# Redesigning a minibinder for an Acuticoccus protein

The target is a gluconate 2-dehydrogenase subunit 3 family protein from Acuticoccus.

Target sequence: MSLDLLPTVLDRLLPGDDELGWPSASDIELPRKALKLAAERDATGALETLLAKLPGDFATLEEAGQVAALEALEGADPDGFATLILYAYGAYYTDAGVRCVVEARTGYPARPPQPKGYALPPFDESLLATVRQRAPFWRKVEG

Starting binder sequence: MKKLTDKQLEALVDVAAEVFEEYGIPYSRKELEEFFPEAKELSKQGFSHQEIFLEFLKSALESNQ

Co-folded model of the target and the binder:
């Protein structure tokens, strides 16, 4: 079944970063979470169709071969690959462990309102200043 | 896969919108999409998808001023 390749695919897409504290897909059971998200949107079939285009020996390829196969897959089916990214990264950034890393890096609470009064109004300017230290001129550039 | 393609970066807009709804953060999809040229530049400089996602978050926070 092509979805059997999903764990290997997700570990290649989301290998994590031990030095920066980002978990891998395997660390957070991402295959299960991404499939749950996709099923809620009736998108499991789209993922099956996409992964069926991988070479039959995909799981046995070395890392560079797997990366090359995924790059080729995106070239062959860019919209299908974007769907994979949506559910993989969507599930990744809503994971509790990943949200903790997001909070640590930004100072912004990355989950629903906290008991100690996380609330949008009033917004804490010191928190925003930390997030904005690379103040992007692009936010006001006419498109 | 460290460097993101243009199509993957476009998908990150959809990811940011989905995730920010789950986080409970107000966002403007138009402003997230307008961040795409900066996200593309960050990817070329070697920034990871996590770092690019954090920049989308900063964009959303600034949009809600």
């Amino acid at each position: 079944m092509s979805l059997d390749l999903l764990p290997t695919v997700l570990d290649r897409l989301l290998p994590g970063d031990d030095e920066l504290g980002w978990p891998s897909a395997s660390d957070i059971e991402l295959p299960r979470k991404a499939l749950k998200l996709a099923a809620e949107r009736d998108a499991t079939g789209a993922l099956e169709t996409l992964l069926a285009k991988l070479p039959g020996d995909f799981a046995t390829l070395e890392e560079a071969g797997q990366v090359a196969a995924l790059e080729a897959l995106e070239g062959a089916d860019p919209d299908g690959f974007a769907t994979l990214i949506l559910y993989a990264y969507g599930a990744y950034y809503t994971d509790a462990g990943v949200r903790c890393v997001v909070e640590a890096r930004t100072g912004y609470p990355a989950r629903p309102p906290q008991p100690k009064g996380y609330a949008l109004p009033p917004f804490d300017e010191s928190l925003l200043a930390t997030v904005r230290q690379r103040a992007p001129f692009w936010r006001k550039v006419e498109g | 896969m460290k460097k993101l393609t243009d199509k993957q970066l476009e998908a990150l807009v959809d990811v940011a919108a989905e995730v920010f709804e789950e986080y409970g953060i107000p966002y403007s999809r138009k402003e997230l999409e307008e961040f795409f040229p900066e996200a593309k530049e960050l990817s070329k400089q070697g920034f990871s998808h996590q770092e690019i996602f954090l920049e989308f978050l900063k964009s959303a926070l600034e949009s809600n001023q």

Every structure here, and every verdict on whether a change helps, harms or preserves binding, is computed rather than measured.

## L57F

Is L57F predicted to strengthen binding? Yes, it probably does. On the binder's third helix, L57 only grazes the target's V102 and T106. Phenylalanine packs against both and reaches the target's Y108 and A110, suggesting that the larger ring fills space leucine leaves open. This candidate becomes the reference, the best design so far and the base for further substitutions.

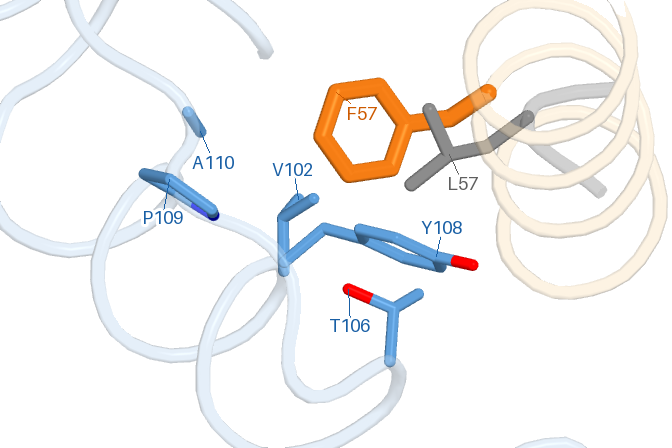
L57F beside target V102, T106, Y108 and A110, with the old side chain gray, the new one orange and the target's residues blue. Each close-up shows one of several predicted models, with close polar atoms joined by dashes; the text goes by what most predictions agree on, which may be fewer bonds.

## F53R

Does F53R improve the modelled fit with the target? No, predicted binding worsens sharply. F53, also on helix 3, rests against the target's Y93 and V102, whereas the arginine candidate cannot be placed reliably. A charged group is probably a poor substitute for a ring in this hydrophobic spot, and F53 stays.

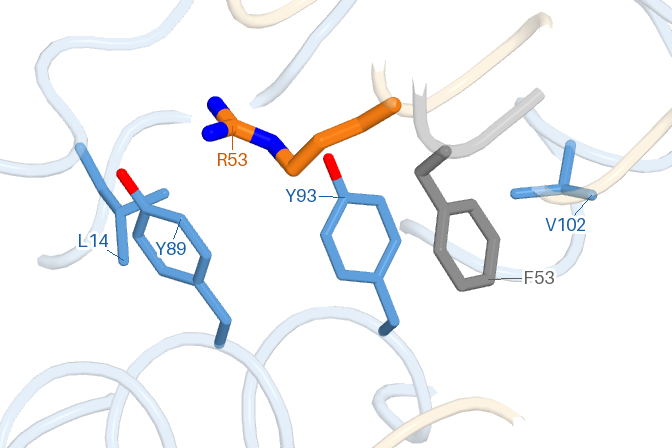
F53R laid onto the earlier design's pose, near target L14, Y89, Y93 and V102.

## A11V/D14Q

Does A11V/D14Q strengthen or weaken the predicted complex? It is computed to strengthen it. On helix 1, valine keeps alanine's contacts with target A82 and I85 and adds L86, while binder position 14 only brushes L86 either way. The binder also shifts, bringing its V15 against target G90 and Y93. Fuller hydrophobic packing is a plausible cause, though neither substitution is tested alone. Both carry forward.

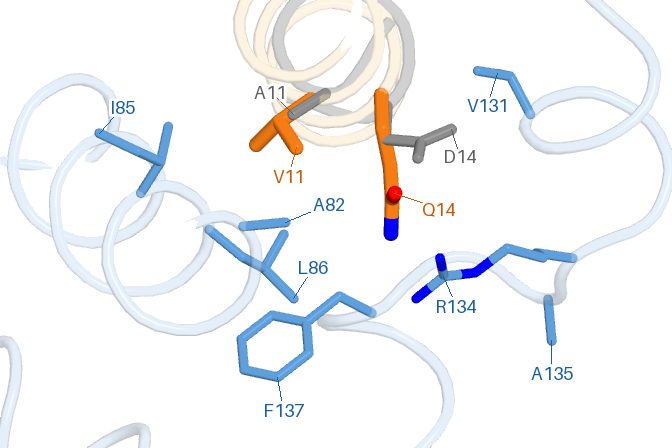
A11V/D14Q near target A82, I85 and L86, with the old binder laid onto the new pose.

## E18G

Would E18G tighten or loosen the modelled grip? Tighten it, by prediction. Neither the reference's glutamate nor the new glycine holds a steady target contact from this helix 1 position, so local contacts do not explain the gain. The effect may be indirect: in the shifted pose, binder L12 meets target Y93 and binder Q50 hydrogen-bonds to target Y92. G18 joins the reference.

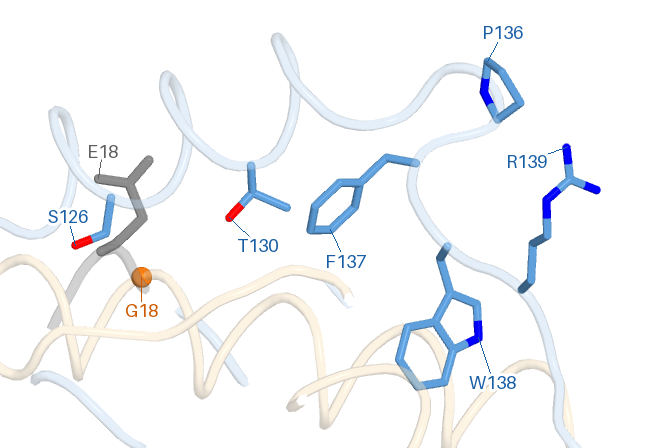
E18G with target P136, F137, W138 and R139.

## E22D/Q50P/L54V

True or false: E22D/Q50P/L54V would boost predicted affinity? True, computed affinity rises. On helix 1, D22 keeps the salt bridge to target R99 and also packs against it. On helix 3, P50 retains target W22 but gives up glutamine's hydrogen bonds to Y92 and Y93, while V54 retains target W22 and R105 but loses V102.

These contacts offer no clear explanation, although proline's rigidity might help near the start of a helix. All three substitutions are kept, with no way to divide the credit.

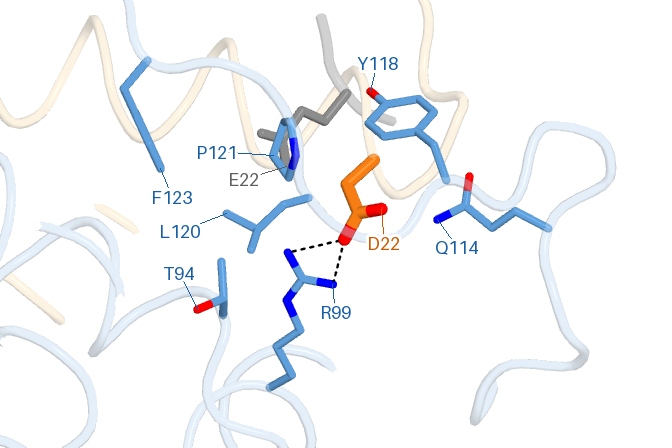
E22D with target T94, R99 and F123.

## I25V/P50S/F53M

In predicted binding, is I25V/P50S/F53M an improvement or a regression? A regression is expected. Loop residue 25 still touches target Y108, and S50 keeps target W22 while adding hydrogen bonds to Y93. However, M53 loses phenylalanine's contact with target V102, and binder L12 and V15 leave target Y93. The lost packing may outweigh the new polar contacts. The reference stands.

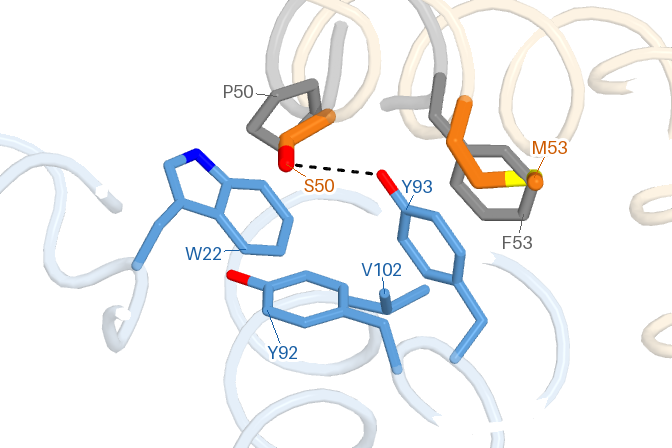
P50S and F53M among target W22, Y92, Y93 and V102.

## Y23S

Is Y23S expected to strengthen binding? No, it is predicted to weaken it. At the end of helix 1, Y23 lies against target R99 and Y108 and hydrogen-bonds to E103. Serine finds hydrogen bonds to target R99 and R111 instead, but these apparently cannot replace the ring's broad surface and long reach. Y23 is retained.

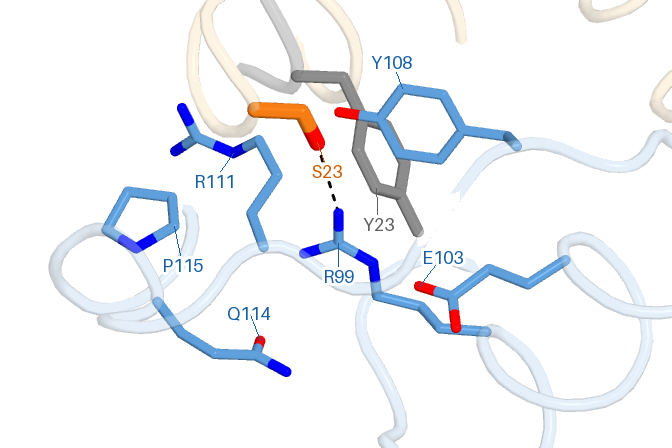
Y23S with target R99, E103, Y108 and R111.

## Q8L/F53Y/F57L

Does Q8L/F53Y/F57L make the modelled interface more complementary? No, predicted binding is far worse. On helix 1, L8 keeps target I85 but trades the hydrogen bond to E74 for packing with Y89. Y53 preserves contact with target Y93 and V102, while L57 loses target Y108 and scarcely reaches V102 and T106.

Reversing the helpful L57F probably contributes, and Y53's added hydroxyl may sit poorly in a hydrophobic site, but the effects cannot be separated. None is kept.

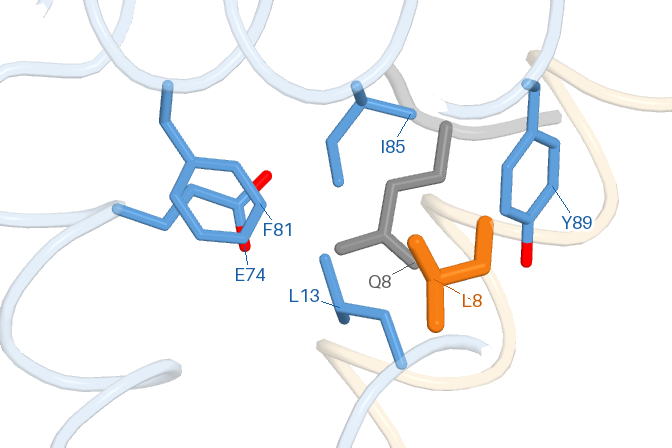
Q8L with target E74, F81, I85 and Y89.

## T5N

Would T5N be expected to tighten or loosen the hold on the target? The predicted hold loosens greatly. In the loop before helix 1, T5 both hydrogen-bonds to target E74 and packs against it. Asparagine keeps only the hydrogen bond, and binder Q8 loses its packing with target E74 and I85. Threonine's compact, branched shape may help seat this end of the helix, and it stays.

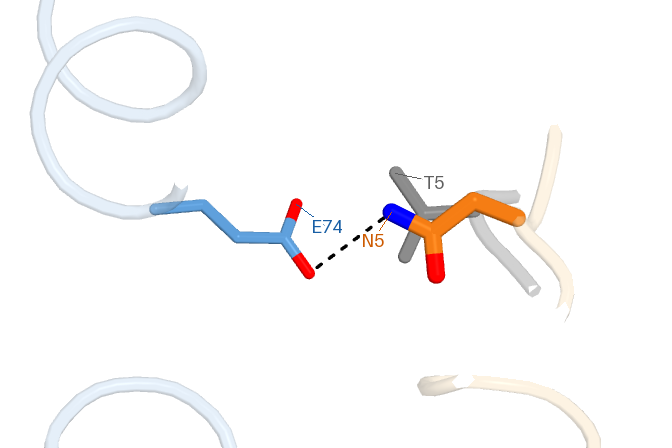
T5N beside target E74.

## E10Y/P50K

True or false: E10Y/P50K would raise computed affinity? False, predicted affinity falls steeply. On helix 1, Y10 exchanges a salt bridge with target R132 for contact with L127. K50 keeps target W22 and adds packing with Y92 and a backbone hydrogen bond to Y93. Meanwhile, binder Q8, L12 and Y23 lose packing with target I85, Y93 and Y108, respectively. That wider disturbance may outweigh the local gains, and the candidate is dropped.

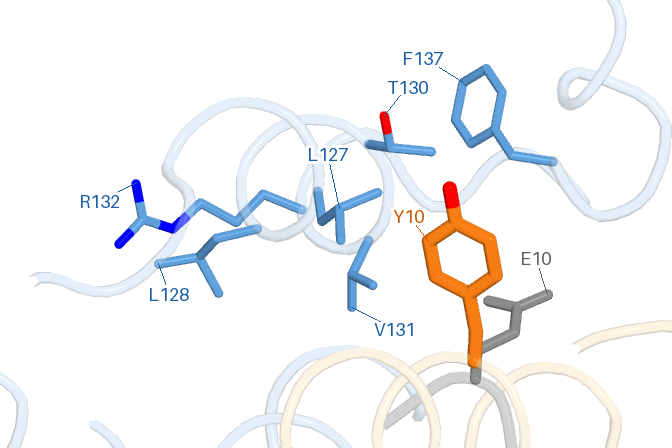
E10Y with target L127, V131 and R132.

## E10Q/R29E/F56L

Is E10Q/R29E/F56L a step forward or back in predicted binding? It is computed to be a step forward. Q10 gives up the salt bridge to target R132, which therefore seems dispensable. Binder positions 29, on helix 2, and 56, on helix 3, have no lasting target contact before or after. The pose shifts, but the contacts leave the gain unexplained. All three enter the reference.

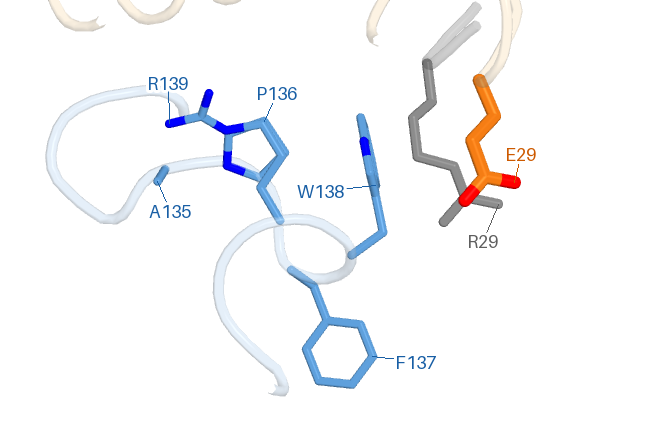
R29E with target P136, F137, W138 and R139.

## G18E/F57V

Is G18E/F57V predicted to strengthen binding? No, it is expected to weaken it. Binder position 18 still has no steady partner, while V57 touches only target T106, losing V102 and Y108. This candidate removes both the glycine and the phenylalanine that helped individually, so either substitution could account for the decline. Neither is adopted.

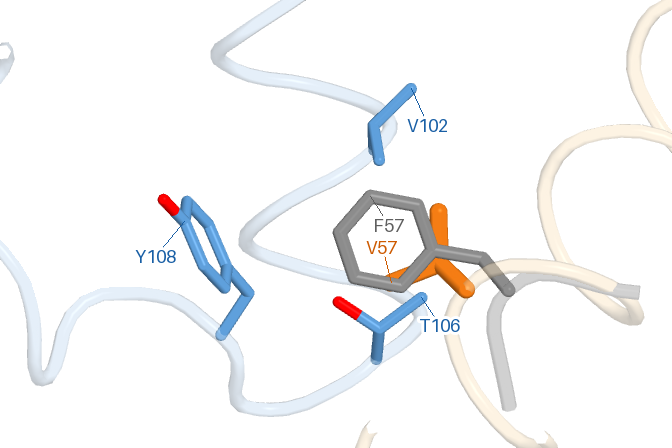
F57V with target V102, T106 and Y108.

## Y27F/H49L/P50M

Does Y27F/H49L/P50M improve the computed match between the surfaces? No, predicted binding deteriorates badly, and no reliable pose emerges. In the reference, loop residue Y27 has no steady target contact and P50 leans on target W22. H49, on helix 3, nestles among target L14, Y89, Y92 and Y93 and hydrogen-bonds to Y93.

Leucine cannot reproduce histidine's flat, polar ring, making H49L a reasonable suspect, though it is not tested alone. The reference is unchanged.

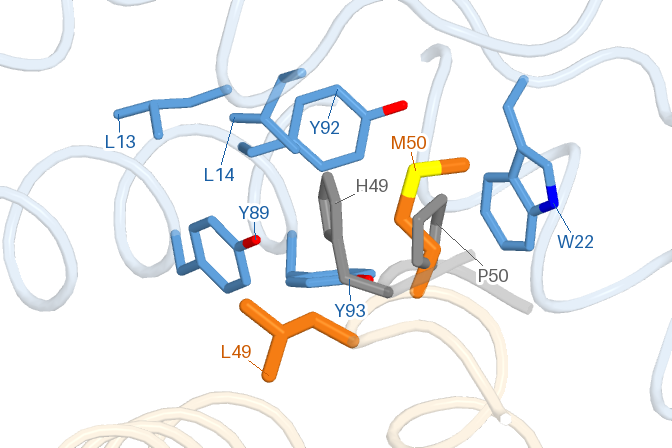
H49L and P50M with target L14, W22, Y89, Y92 and Y93.

## L4T/E21D/L61V

Does L4T/E21D/L61V strengthen or weaken the modelled complex? It is predicted to do neither. In the opening loop, T4 loses only leucine's glancing contact with target Y89, and helix 1 position 21 has no steady partner either way. On helix 3, V61 meets target Y108 as leucine does, suggesting that a smaller hydrophobic residue can serve here. The reference stays.

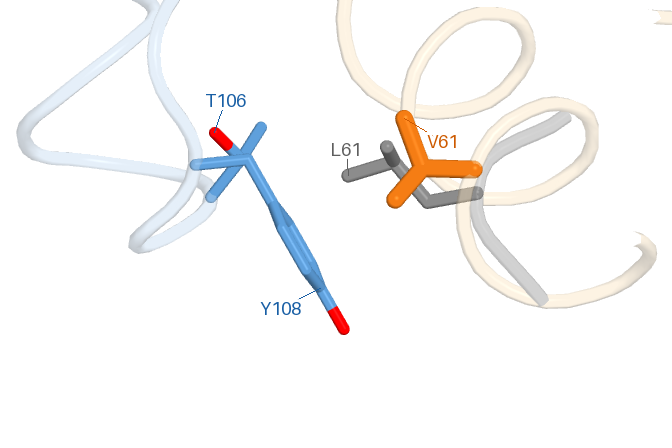
L61V beside target T106 and Y108.

## L4V/V11E/Y23I

Would L4V/V11E/Y23I tighten or loosen the predicted grip? It is expected to loosen it severely, and the binder's placement becomes uncertain. In the reference, L4 hardly reaches target Y89, but V11 sits on target A82, I85 and L86, a hydrophobic patch ill suited to glutamate. Isoleucine also lacks the ring and hydroxyl that binder Y23 presents to target R99, E103 and Y108. Either mismatch could matter, and the candidate is set aside.

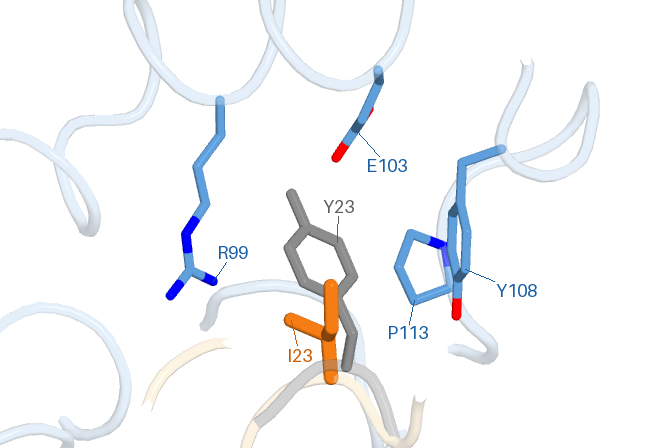
Y23I laid onto the earlier design's pose, near target R99, E103 and Y108.

## Q8M

True or false: Q8M would increase predicted affinity? False, computed affinity stays about level. Methionine gives up glutamine's hydrogen bond and packing with target E74, keeps I85 and gains F81. Binder K7 also loses its salt bridge to target D79. The new hydrophobic contact may roughly offset these losses. The reference keeps Q8.

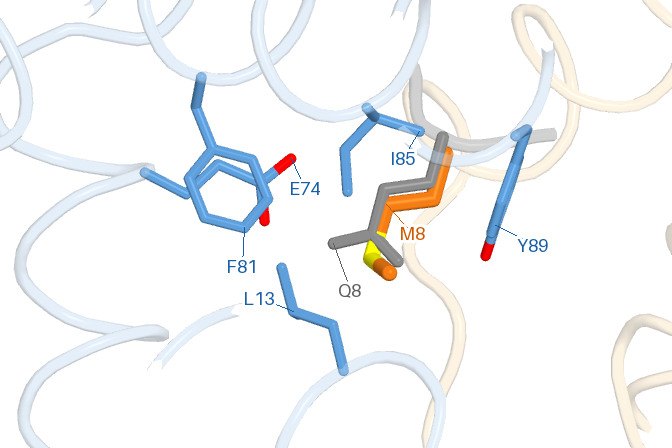
Q8M with target E74, F81 and I85.

## P50Q/F57L/L61D

For computed binding, is P50Q/F57L/L61D an improvement or a regression on the reference? A predicted regression. Q50 keeps target W22 and regains hydrogen bonds to Y92 and Y93. However, L57 holds only target T106, losing V102 and Y108, and charged D61 also leaves target Y108. Reduced hydrophobic packing along helix 3 plausibly outweighs the polar gains, so none is kept.

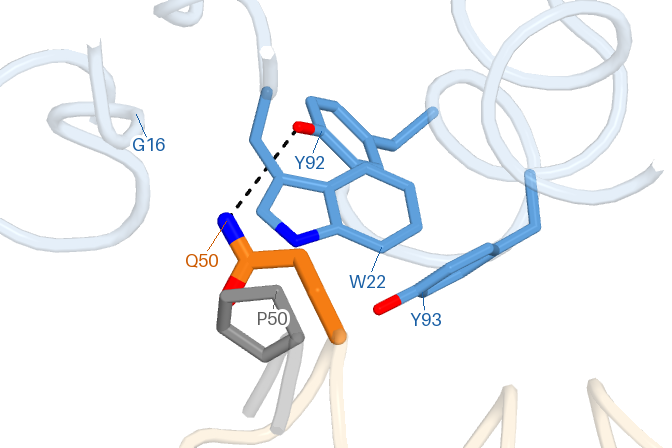
P50Q with target W22, Y92 and Y93.

## The final design

The best design is the candidate made by E10Q/R29E/F56L, which also carries L57F, A11V/D14Q, E18G and E22D/Q50P/L54V. It is predicted to bind far better than the starting design, and its interface is modelled with confidence.

Final binder sequence: MKKLTDKQLQVLVQVAAGVFEDYGIPYSEKELEEFFPEAKELSKQGFSHPEIFVELFKSALESNQ

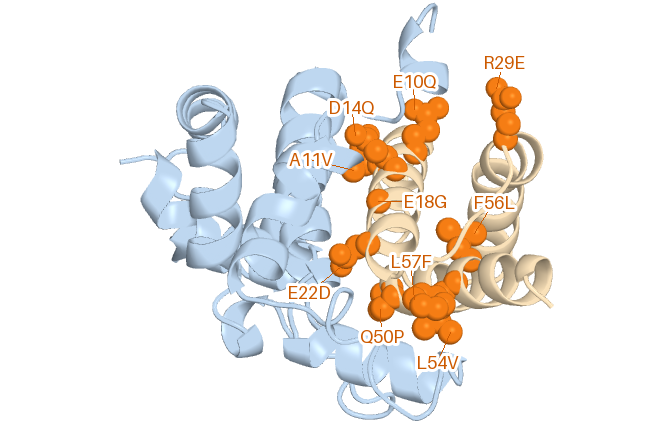
The whole final complex, with the target pale blue, the binder pale orange and side chains that differ from the start as orange spheres.

## What this target wants from a binder

The predictions favor hydrophobic packing from helices 1 and 3. On helix 3, they favor phenylalanine at binder position 53, against target Y93 and V102, and at 57, across target V102, T106 and Y108. Single substitutions support both choices. Binder P50 and V54 cover target W22, and leucine or valine at binder position 61 meets target Y108. On helix 1, the nonpolar V11, L12, V15 and V19 follow the target helix from A82 to Y93, though none is tested alone.

The favored polar residues pack as well as hydrogen-bond: binder T5 against target E74, binder Y23 among target R99, E103 and Y108, and, on less direct evidence, binder H49 at target Y93. An acidic residue at binder position 22 pairs with target R99, and binder position 8 accepts glutamine or methionine. Glycine is preferred to glutamate at binder position 18, despite having no steady contact.

The predictions argue against arginine at binder position 53, serine at 23 and asparagine at 5, and against shrinking the ring at 57. Candidates with a charge at 11 or 61 also fare poorly, although other substitutions accompany it. Above all, the predictions favor preserving the packing around target Y93, V102 and Y108, since extra hydrogen bonds repeatedly fail to rescue candidates that give it up.